Minibinder edits against an IL-1Ra-like domain

The target was an IL-1Ra-like immunoglobulin domain-containing protein from Metabacillus, possibly just one domain of it.

Target sequence: MLTLNIKDGKWLNAPDEFEISNHSLSFTSMPFTDFWQRTNYGYRTDNGHAYLFSTGEKEFSFTVKVQFSGKELYDQSGIMVFMDSENWLKASVEKGKSGEWLLGSVVTNHGYSDWAISQEEKDEDTVMWYRLTRKQNDFLTEVSRDGKSFRQIRMSHLFRASNEIQFGLYACSPKDSSFQTVFSCMKLEPSVWSEESHI

Starting binder sequence: GELERALRQLLADLNSRLRDYGAEVVELREVRNPFDDNPDNVTIAVYAREGDEVLEVAVAVVNRARRLAYVGFLGAPYQGDRYRLRLR

Structure prediction before any mutation:
Amino acid sequence: MLTLNIKDGKWLNAPDEFEISNHSLSFTSMPFTDFWQRTNYGYRTDNGHAYLFSTGEKEFSFTVKVQFSGKELYDQSGIMVFMDSENWLKASVEKGKSGEWLLGSVVTNHGYSDWAISQEEKDEDTVMWYRLTRKQNDFLTEVSRDGKSFRQIRMSHLFRASNEIQFGLYACSPKDSSFQTVFSCMKLEPSVWSEESHI
Amino acid sequence: GELERALRQLLADLNSRLRDYGAEVVELREVRNPFDDNPDNVTIAVYAREGDEVLEVAVAVVNRARRLAYVGFLGAPYQGDRYRLRLR
Repeated sequence: MLTLNIKDGKWLNAPDEFEISNHSLSFTSMPFTDFWQRTNYGYRTDNGHAYLFSTGEKEFSFTVKVQFSGKELYDQSGIMVFMDSENWLKASVEKGKSGEWLLGSVVTNHGYSDWAISQEEKDEDTVMWYRLTRKQNDFLTEVSRDGKSFRQIRMSHLFRASNEIQFGLYACSPKDSSFQTVFSCMKLEPSVWSEESHI
Repeated sequence: GELERALRQLLADLNSRLRDYGAEVVELREVRNPFDDNPDNVTIAVYAREGDEVLEVAVAVVNRARRLAYVGFLGAPYQGDRYRLRLR
């Protein structure tokens, strides 16, 4: 049976302030933190905060509840799959220009980021659930408002995913901003991804 | 000017830190940061030579009003560390 111990994770670019318990992880993002590689702008950064678990499991589903309180444009928190600076996947709600929540994802293969905005979300909810499902080098990213009914927002391939990968939680503030985010209800389980269960 | 002085300080600091890797800054390139529109900030991509290779090794946001540079190293071998540099 797949199990997750929150305290087994490791930081990538640890923030100055965080708390880890048996039930949750919270932290405050630091200014000028982000994950982006090259596309359109030539701009590169990989100093965003991530709390990552290593796994050799080639098929699994990971679920987490994220409480988001972003303040400034591009403040974002959600989930990440990470191999190295130029090969990763992130999915989040992020703060939009008019204060809206933008649900989106970035898939970066070979140092080039592919950004999709999937849906505008109402700013009246502070919670989004994510479910990340791995099948070898393929990843299904789903979201839910209640932790029960999930819908797909991205299906993607990570060419450099090896047997062992890192996956987990991330947040960043690309501008001069900081905000607190809380991650809870983390669950690792056998894959929910079957050929008969999607489409 | 003030930016040139900040970049000289940034250059000196980066070269000091990169010495342990046998690397030296060869270019500080002003780049557009598409995610930051603060006119007080200038974003610098840092290129260093290690042996025969030139690599982009860091990005820095120089805030002249606060006299700070926020520096983040990119990927291996430089460990992705970040720090703040107080500017004169």

All structures and binding outcomes here were computed, and none was checked by experiment.

Grafting Tyr70 to Ala and Leu74 to Asn onto the starting binder, the first incumbent, greatly loosened its predicted grip. Tyr70, on the binder's fourth strand, had rested against target Phe32, and loop residue Leu74 against target Arg44 and Thr45. The mutant could not be placed reliably on the target. Both edits removed nonpolar surface, and either could have been responsible.

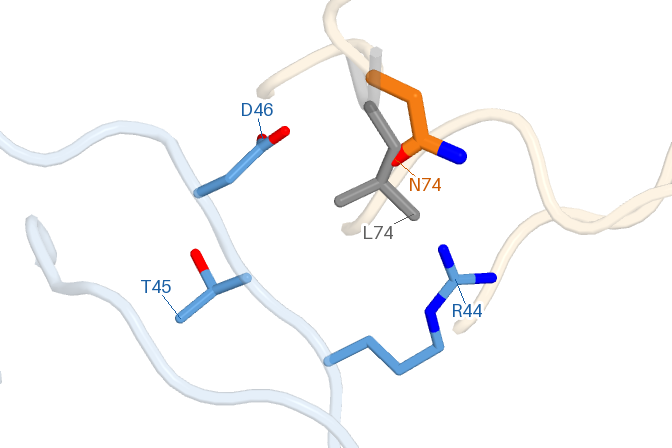
Leu74 to Asn, overlaid on the earlier design's pose near target Arg44, Thr45 and Asp46, with the old side chain gray, the new one orange and target residues blue. Dashes in these pictures mark polar contacts in a single prediction; the description keeps to bonds found in a majority of the models.

When Glu56 to Asp was introduced on the third strand, the modelled complex was weaker. Asp kept the salt bridge to target Arg44, but binder Asn33 lost its hydrogen bond to target Tyr43, and Leu74 traded target Arg44 for Asp46. The shorter acid may have reached its partner only by disturbing the surrounding fit.

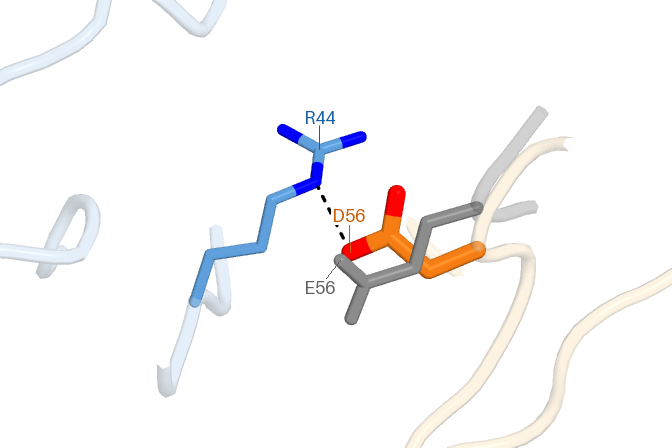
Glu56 to Asp beside target Arg44.

The mutant with Tyr70 to Val and Arg82 to Leu was expected to bind less avidly than the incumbent. Val70 still touched target Phe32, though without a ring to lay against it. On the fifth strand, Leu82 gave up the arginine's hydrogen bond to the backbone of target Ala14 and settled against target Asn13, Met30 and Asn47. Binder Phe35 also slipped off target Trp115. The cost could not be divided between the edits.

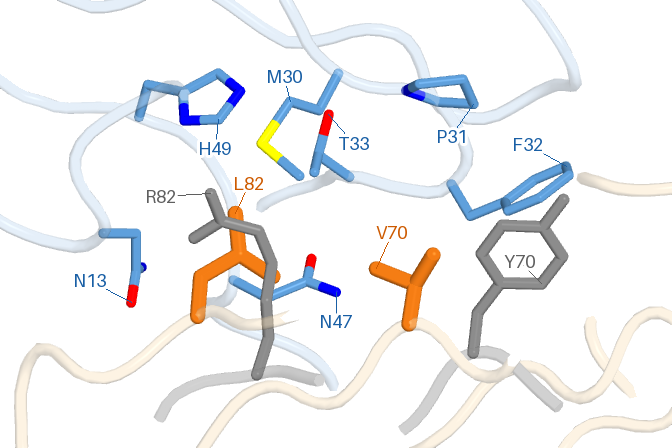
Arg82 to Leu and Tyr70 to Val among target Asn13, Met30, Phe32 and Asn47.

Within the binder, Leu11 to Glu and Val61 to Ile left predicted affinity about the same, and neither was kept. Position 11, in the first helix, had no lasting target contact with either side chain. On the third strand, Ile61 met target Phe32 as Val had, suggesting room for either branched residue.

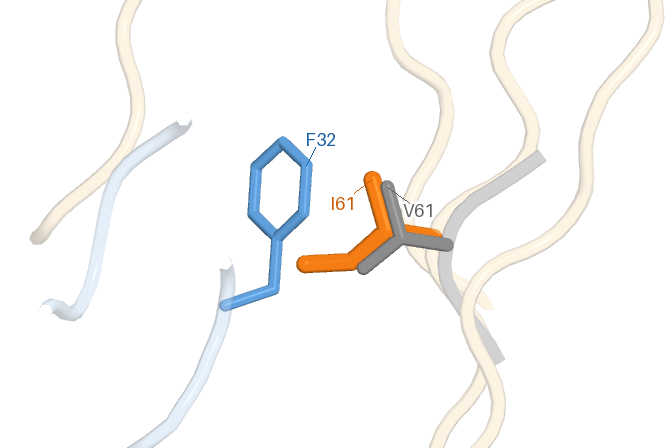
Val61 to Ile beside target Phe32.

Following Phe35 to Tyr, Leu74 to Trp and Arg84 to Val, the target was predicted to be bound far worse, and no dependable pose emerged. Phe35 had reached from a binder loop into an aromatic cluster of target Trp36, Tyr41, Tyr43, Tyr74 and Trp115, whereas Arg84 had only grazed target Met30 and Pro31. An added hydroxyl in that cluster or a bulky indole against target Arg44 and Thr45 could each have spoiled the fit.

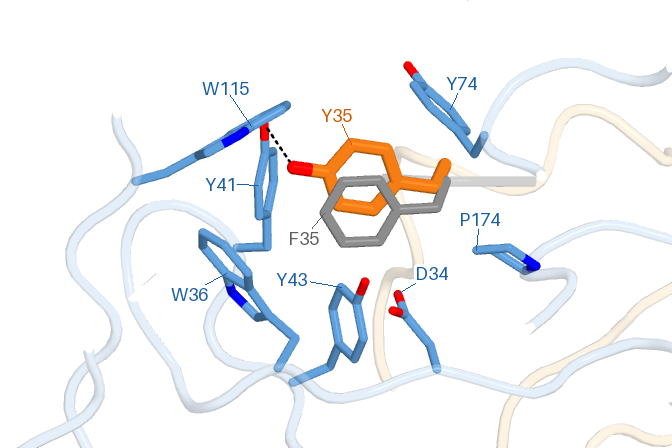
Phe35 to Tyr among target Trp36, Tyr41, Tyr43, Tyr74 and Trp115.

Grafting Val59 to Ala onto the incumbent sharply loosened its computed grip. This third-strand valine had only brushed target Tyr43, Arg44 and Thr45, so its contacts did not explain why the mutant found no convincing pose. Valine favors strands more than alanine does, and it may have been supporting the binder's sheet.

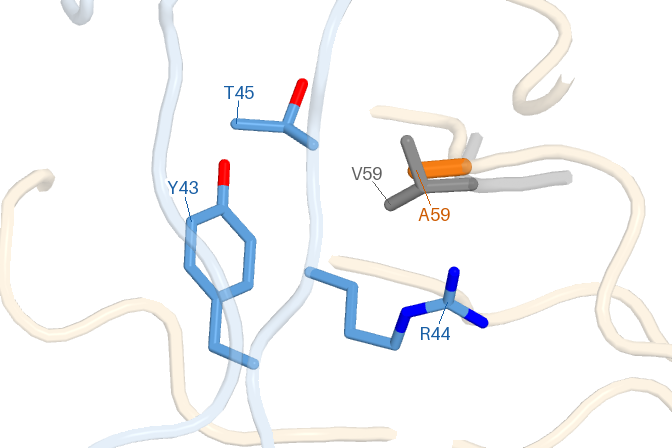
Val59 to Ala near target Tyr43, Arg44 and Thr45.

When Phe73 to Asn was introduced on the fourth strand, the predicted complex was much weaker, with no settled pose. The ring had made only glancing contact with target Asp46, too little to account for the result. A small polar residue may have deprived the binder of packing within its own fold.

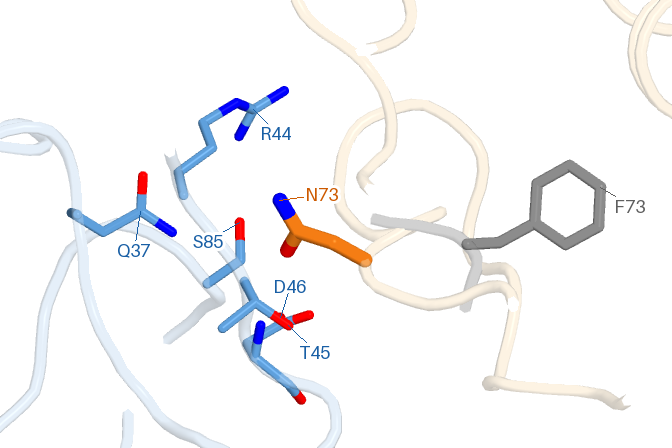
Phe73 to Asn near target Thr45 and Asp46.

The Gly72 to Ser mutant was expected to bind more avidly, and it became the incumbent. Glycine had offered the target no stable contact from this spot on the fourth strand, while serine touched target Asn47 and hydrogen-bonded to it. Binder Gln79 also gained hydrogen bonds to target Asp46, and binder Arg32 came against target Tyr41. A small hydroxyl-bearing side chain apparently filled an unused space beside a polar partner.

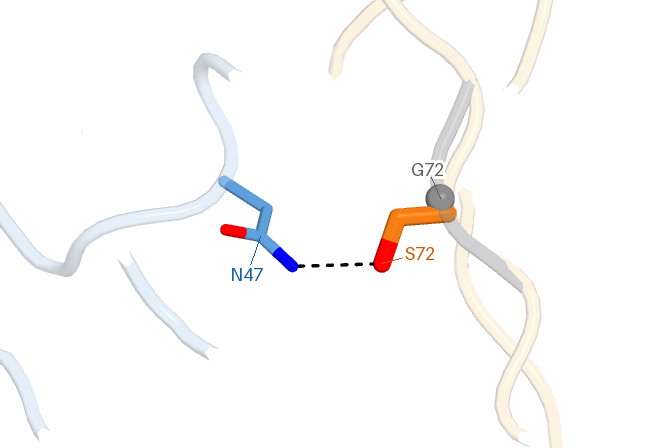
Gly72 to Ser beside target Asn47.

Within the binder, Tyr70 to Met greatly decreased predicted affinity. Methionine still lay against target Phe32, but binder Arg32 left target Tyr41, Gln79 lost a hydrogen bond to target Asp46, and Arg82 lost a salt bridge to target Asp16. This single edit suggested that nonpolar contact alone was insufficient, and that a flat, rigid ring helped to seat the binder.

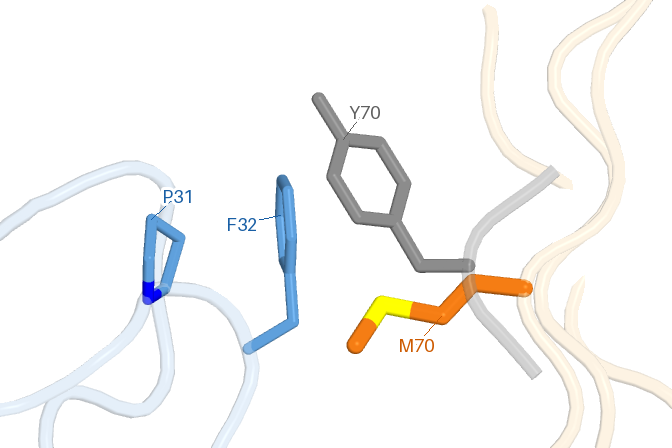
Tyr70 to Met beside target Pro31 and Phe32.

Following Phe35 to Tyr and Leu74 to Val, the target was expected to be bound far worse than by the incumbent. No trustworthy pose replaced the one with Phe35 in the target's aromatic cluster and Leu74 on target Arg44. Tyr35 had now appeared in two heavy losses, but both also replaced Leu74, so the hydroxyl could not be singled out.

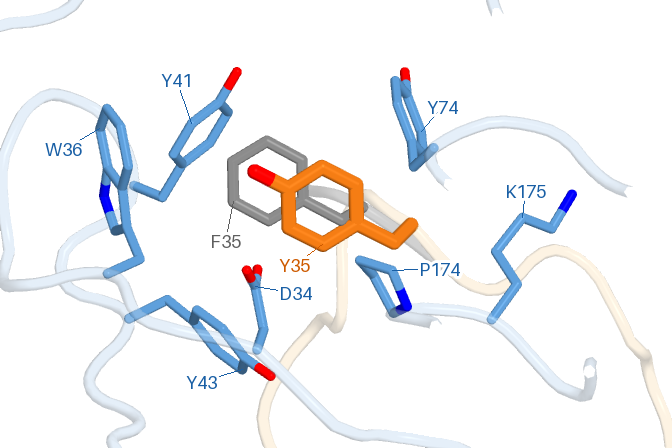
Phe35 to Tyr among target Trp36, Tyr41, Tyr43 and Tyr74.

Grafting Pro34 to Ala and Arg82 to Leu onto the incumbent loosened its modelled grip severely. Pro34 had touched both Tyr41 and Tyr43 of the target, and alanine reached only Tyr41. Leu82 stayed on target Met30 but could not keep the arginine's polar bonds to target Ala14 and Asp16. Proline probably also stiffened the loop carrying Phe35, though its share of the loss was not isolated.

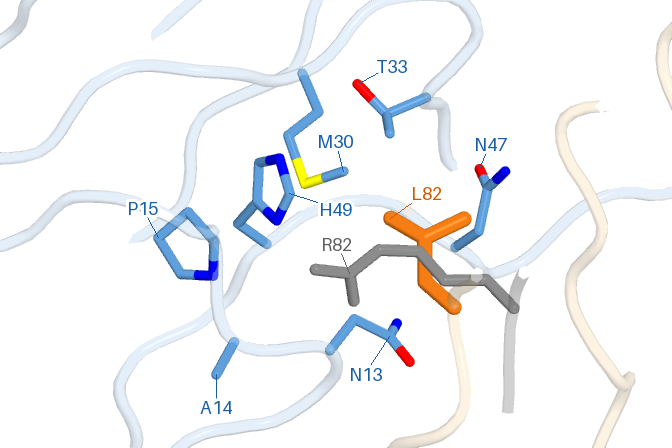
Arg82 to Leu near target Asn13, Ala14 and Met30.

When Asp37 to Ser, Gly75 to Phe and Arg82 to Leu were introduced, the computed complex was far weaker. In the binder's loops, Ser37 lost the salt bridge to target Lys175, while Phe75 kept a backbone hydrogen bond to target Asp46 and added contact with target Leu12. Leu82 again exchanged polar bonds for packing, and binder Gln79 lost its hydrogen bonds to target Asp46. The new nonpolar contacts seemingly did not repay the polar ones surrendered.

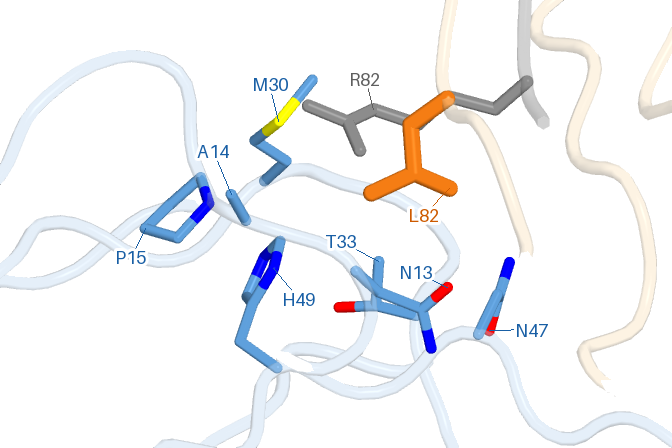
Arg82 to Leu near target Asn13, Met30 and Asn47.

The mutant with Val61 to Ile and Gln79 to Leu was predicted to bind more avidly, and both edits passed into the incumbent. Ile61 stayed on target Phe32. Loop residue Leu79 dropped the glutamine's hydrogen bonds to target Asp46 but still lay against it, and now also reached target Leu12 and Phe82. Since Ile61 had appeared neutral earlier, covering this hydrophobic patch was the likelier source of the gain.

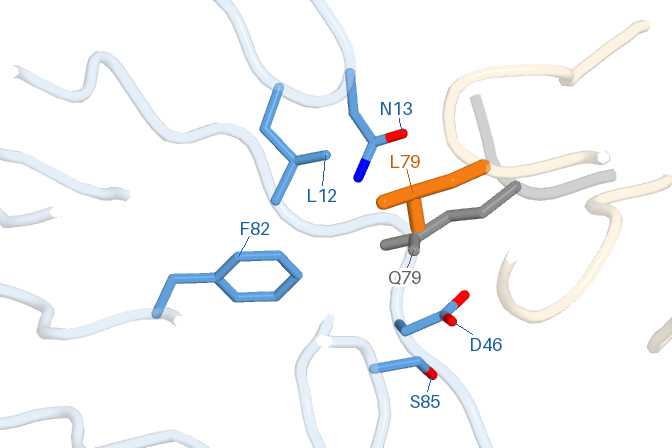
Gln79 to Leu among target Leu12, Asp46 and Phe82.

Within the binder, Phe35 to Glu, Ala76 to Glu and Arg82 to Leu steeply decreased predicted affinity, leaving no credible pose. Ala76 had held no persistent target contact, and Arg82 had engaged target Ala14 and Met30. Swapping the ring in the target's aromatic cluster for a carboxylate was the most plausible cause, because burying a charge is costly, but the three edits were not separated.

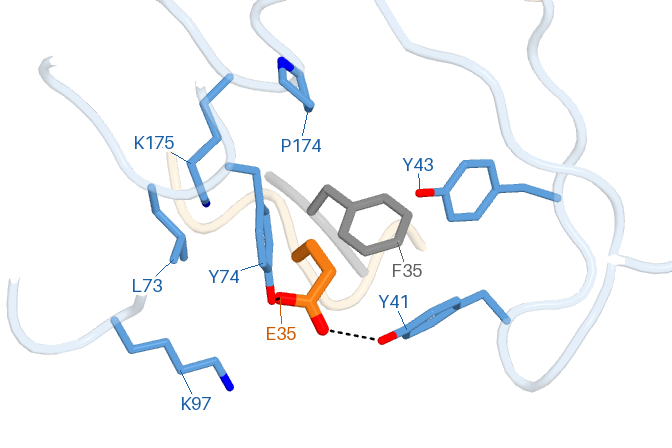
Phe35 to Glu near target Tyr41, Tyr43 and Tyr74.

Following Asn63 to Ser, Arg66 to Lys and Arg82 to Ser, the target was predicted to be bound better, and all three edits were carried forward. Loop residue Arg66 had by then drifted to the fringe of target Asp176, and lysine restored the salt bridge seen in the starting design. Binder Asp36 also paired with target Lys175. Position 63 made no regular target contact before or after, and Ser82 let go of target Ala14 and Met30. Better charge pairing may have driven the gain, and the contacts of Arg82 were dispensable in this combination.

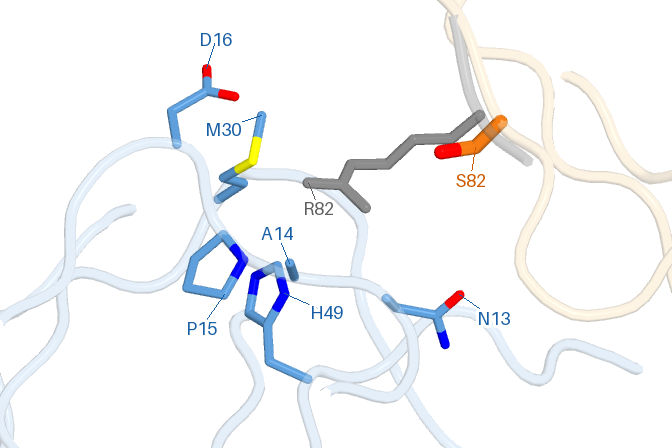
Arg82 to Ser near target Ala14, Asp16 and Met30.

Grafting Lys66 to Glu and Leu74 to Ala onto the incumbent greatly loosened its predicted grip. Glu66 put a negative charge next to target Asp176 in place of a salt bridge. Ala74 still touched target Arg44 and Thr45 and added Asp46, but neighboring Ser72 and Gly75 lost their hydrogen bonds to the target, and binder Asp36 lost its salt bridge to target Lys175. Repulsion and a shifted loop could both have contributed.

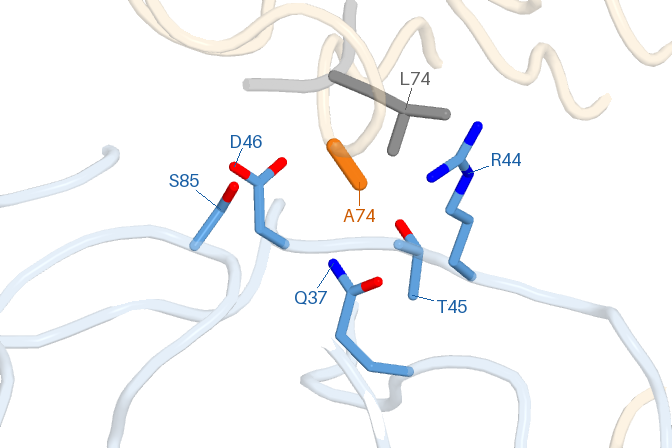
Leu74 to Ala beside target Arg44, Thr45 and Asp46.

When Asn33 to Leu and Arg84 to His were introduced, the modelled complex was much weaker. Asn33 had hydrogen-bonded to target Tyr43, whereas leucine held no contact, and binder Pro34, Phe35 and Asp36 each lost one too. On the fifth strand, His84 gained a hydrogen bond to target Asp16 and packing against target Met30. The losses clustered in one loop, which suggested that Asn33 had been anchoring it.

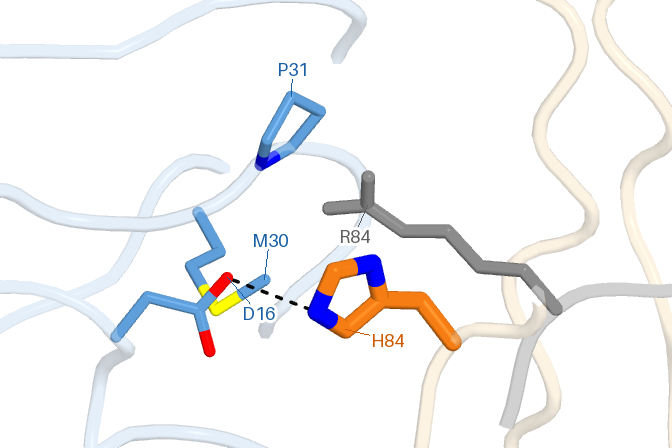
Arg84 to His near target Asp16, Met30 and Pro31.

The mutant with Asn33 to Asp and Leu79 to Lys was expected to bind less avidly than the incumbent. Asp33 preserved the hydrogen bond to target Tyr43, but Lys79 came away from target Leu12, Asp46 and Phe82, and binder Leu74 lost target Thr45. The charged lysine probably suited the hydrophobic patch poorly, even with an acid nearby.

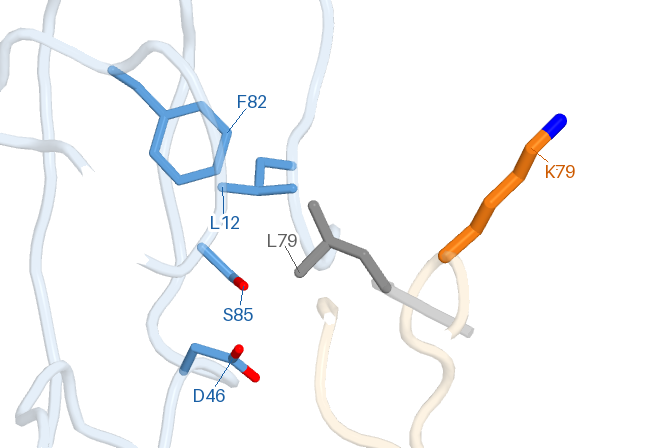
Leu79 to Lys near target Leu12, Asp46 and Phe82.

The best design overall carried Val61 to Ile, Asn63 to Ser, Arg66 to Lys, Gly72 to Ser, Gln79 to Leu and Arg82 to Ser. It was predicted to bind far better than the starting design, with a confidently modelled interface.

Final binder sequence: GELERALRQLLADLNSRLRDYGAEVVELREVRNPFDDNPDNVTIAVYAREGDEVLEVAVAIVSRAKRLAYVSFLGAPYLGDSYRLRLR

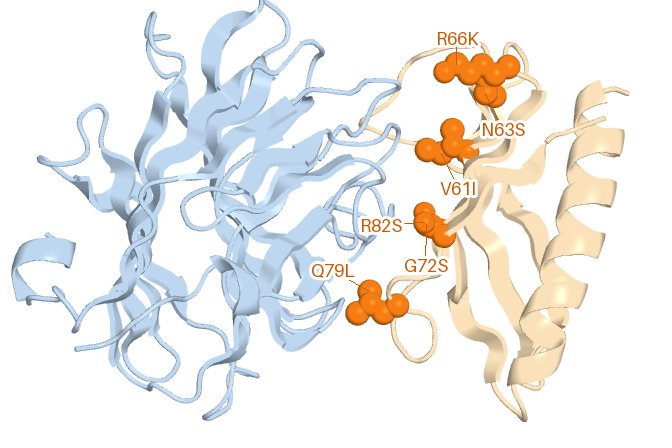
The whole final complex, with the target pale blue, the binder pale orange and the side chains that differ from the start as orange spheres.

The predictions favored a binder loop with Phe35 among target Trp36, Tyr41, Tyr43 and Tyr74, supported by Pro34 and a small hydrogen-bonding residue at 33. They also favored an aromatic ring at binder position 70 and Val or Ile at 61 against target Phe32, Leu74 over target Arg44 and Thr45, and Leu79 on target Leu12 and Phe82. The preferred polar pairings were Ser72 with target Asn47, the Gly75 backbone with target Asp46, Glu56 with target Arg44, Asp36 and Asp37 with target Lys175, and Lys66 with target Asp176.

Single edits argued against shortening Glu56, putting Met at 70, or replacing Val59 with Ala or Phe73 with Asn, although those last two residues hardly met the target. Combined edits argued, less conclusively, against replacing Phe35 or Leu74, and against Leu at 33 or 82, an acid at 66 or a lysine at 79.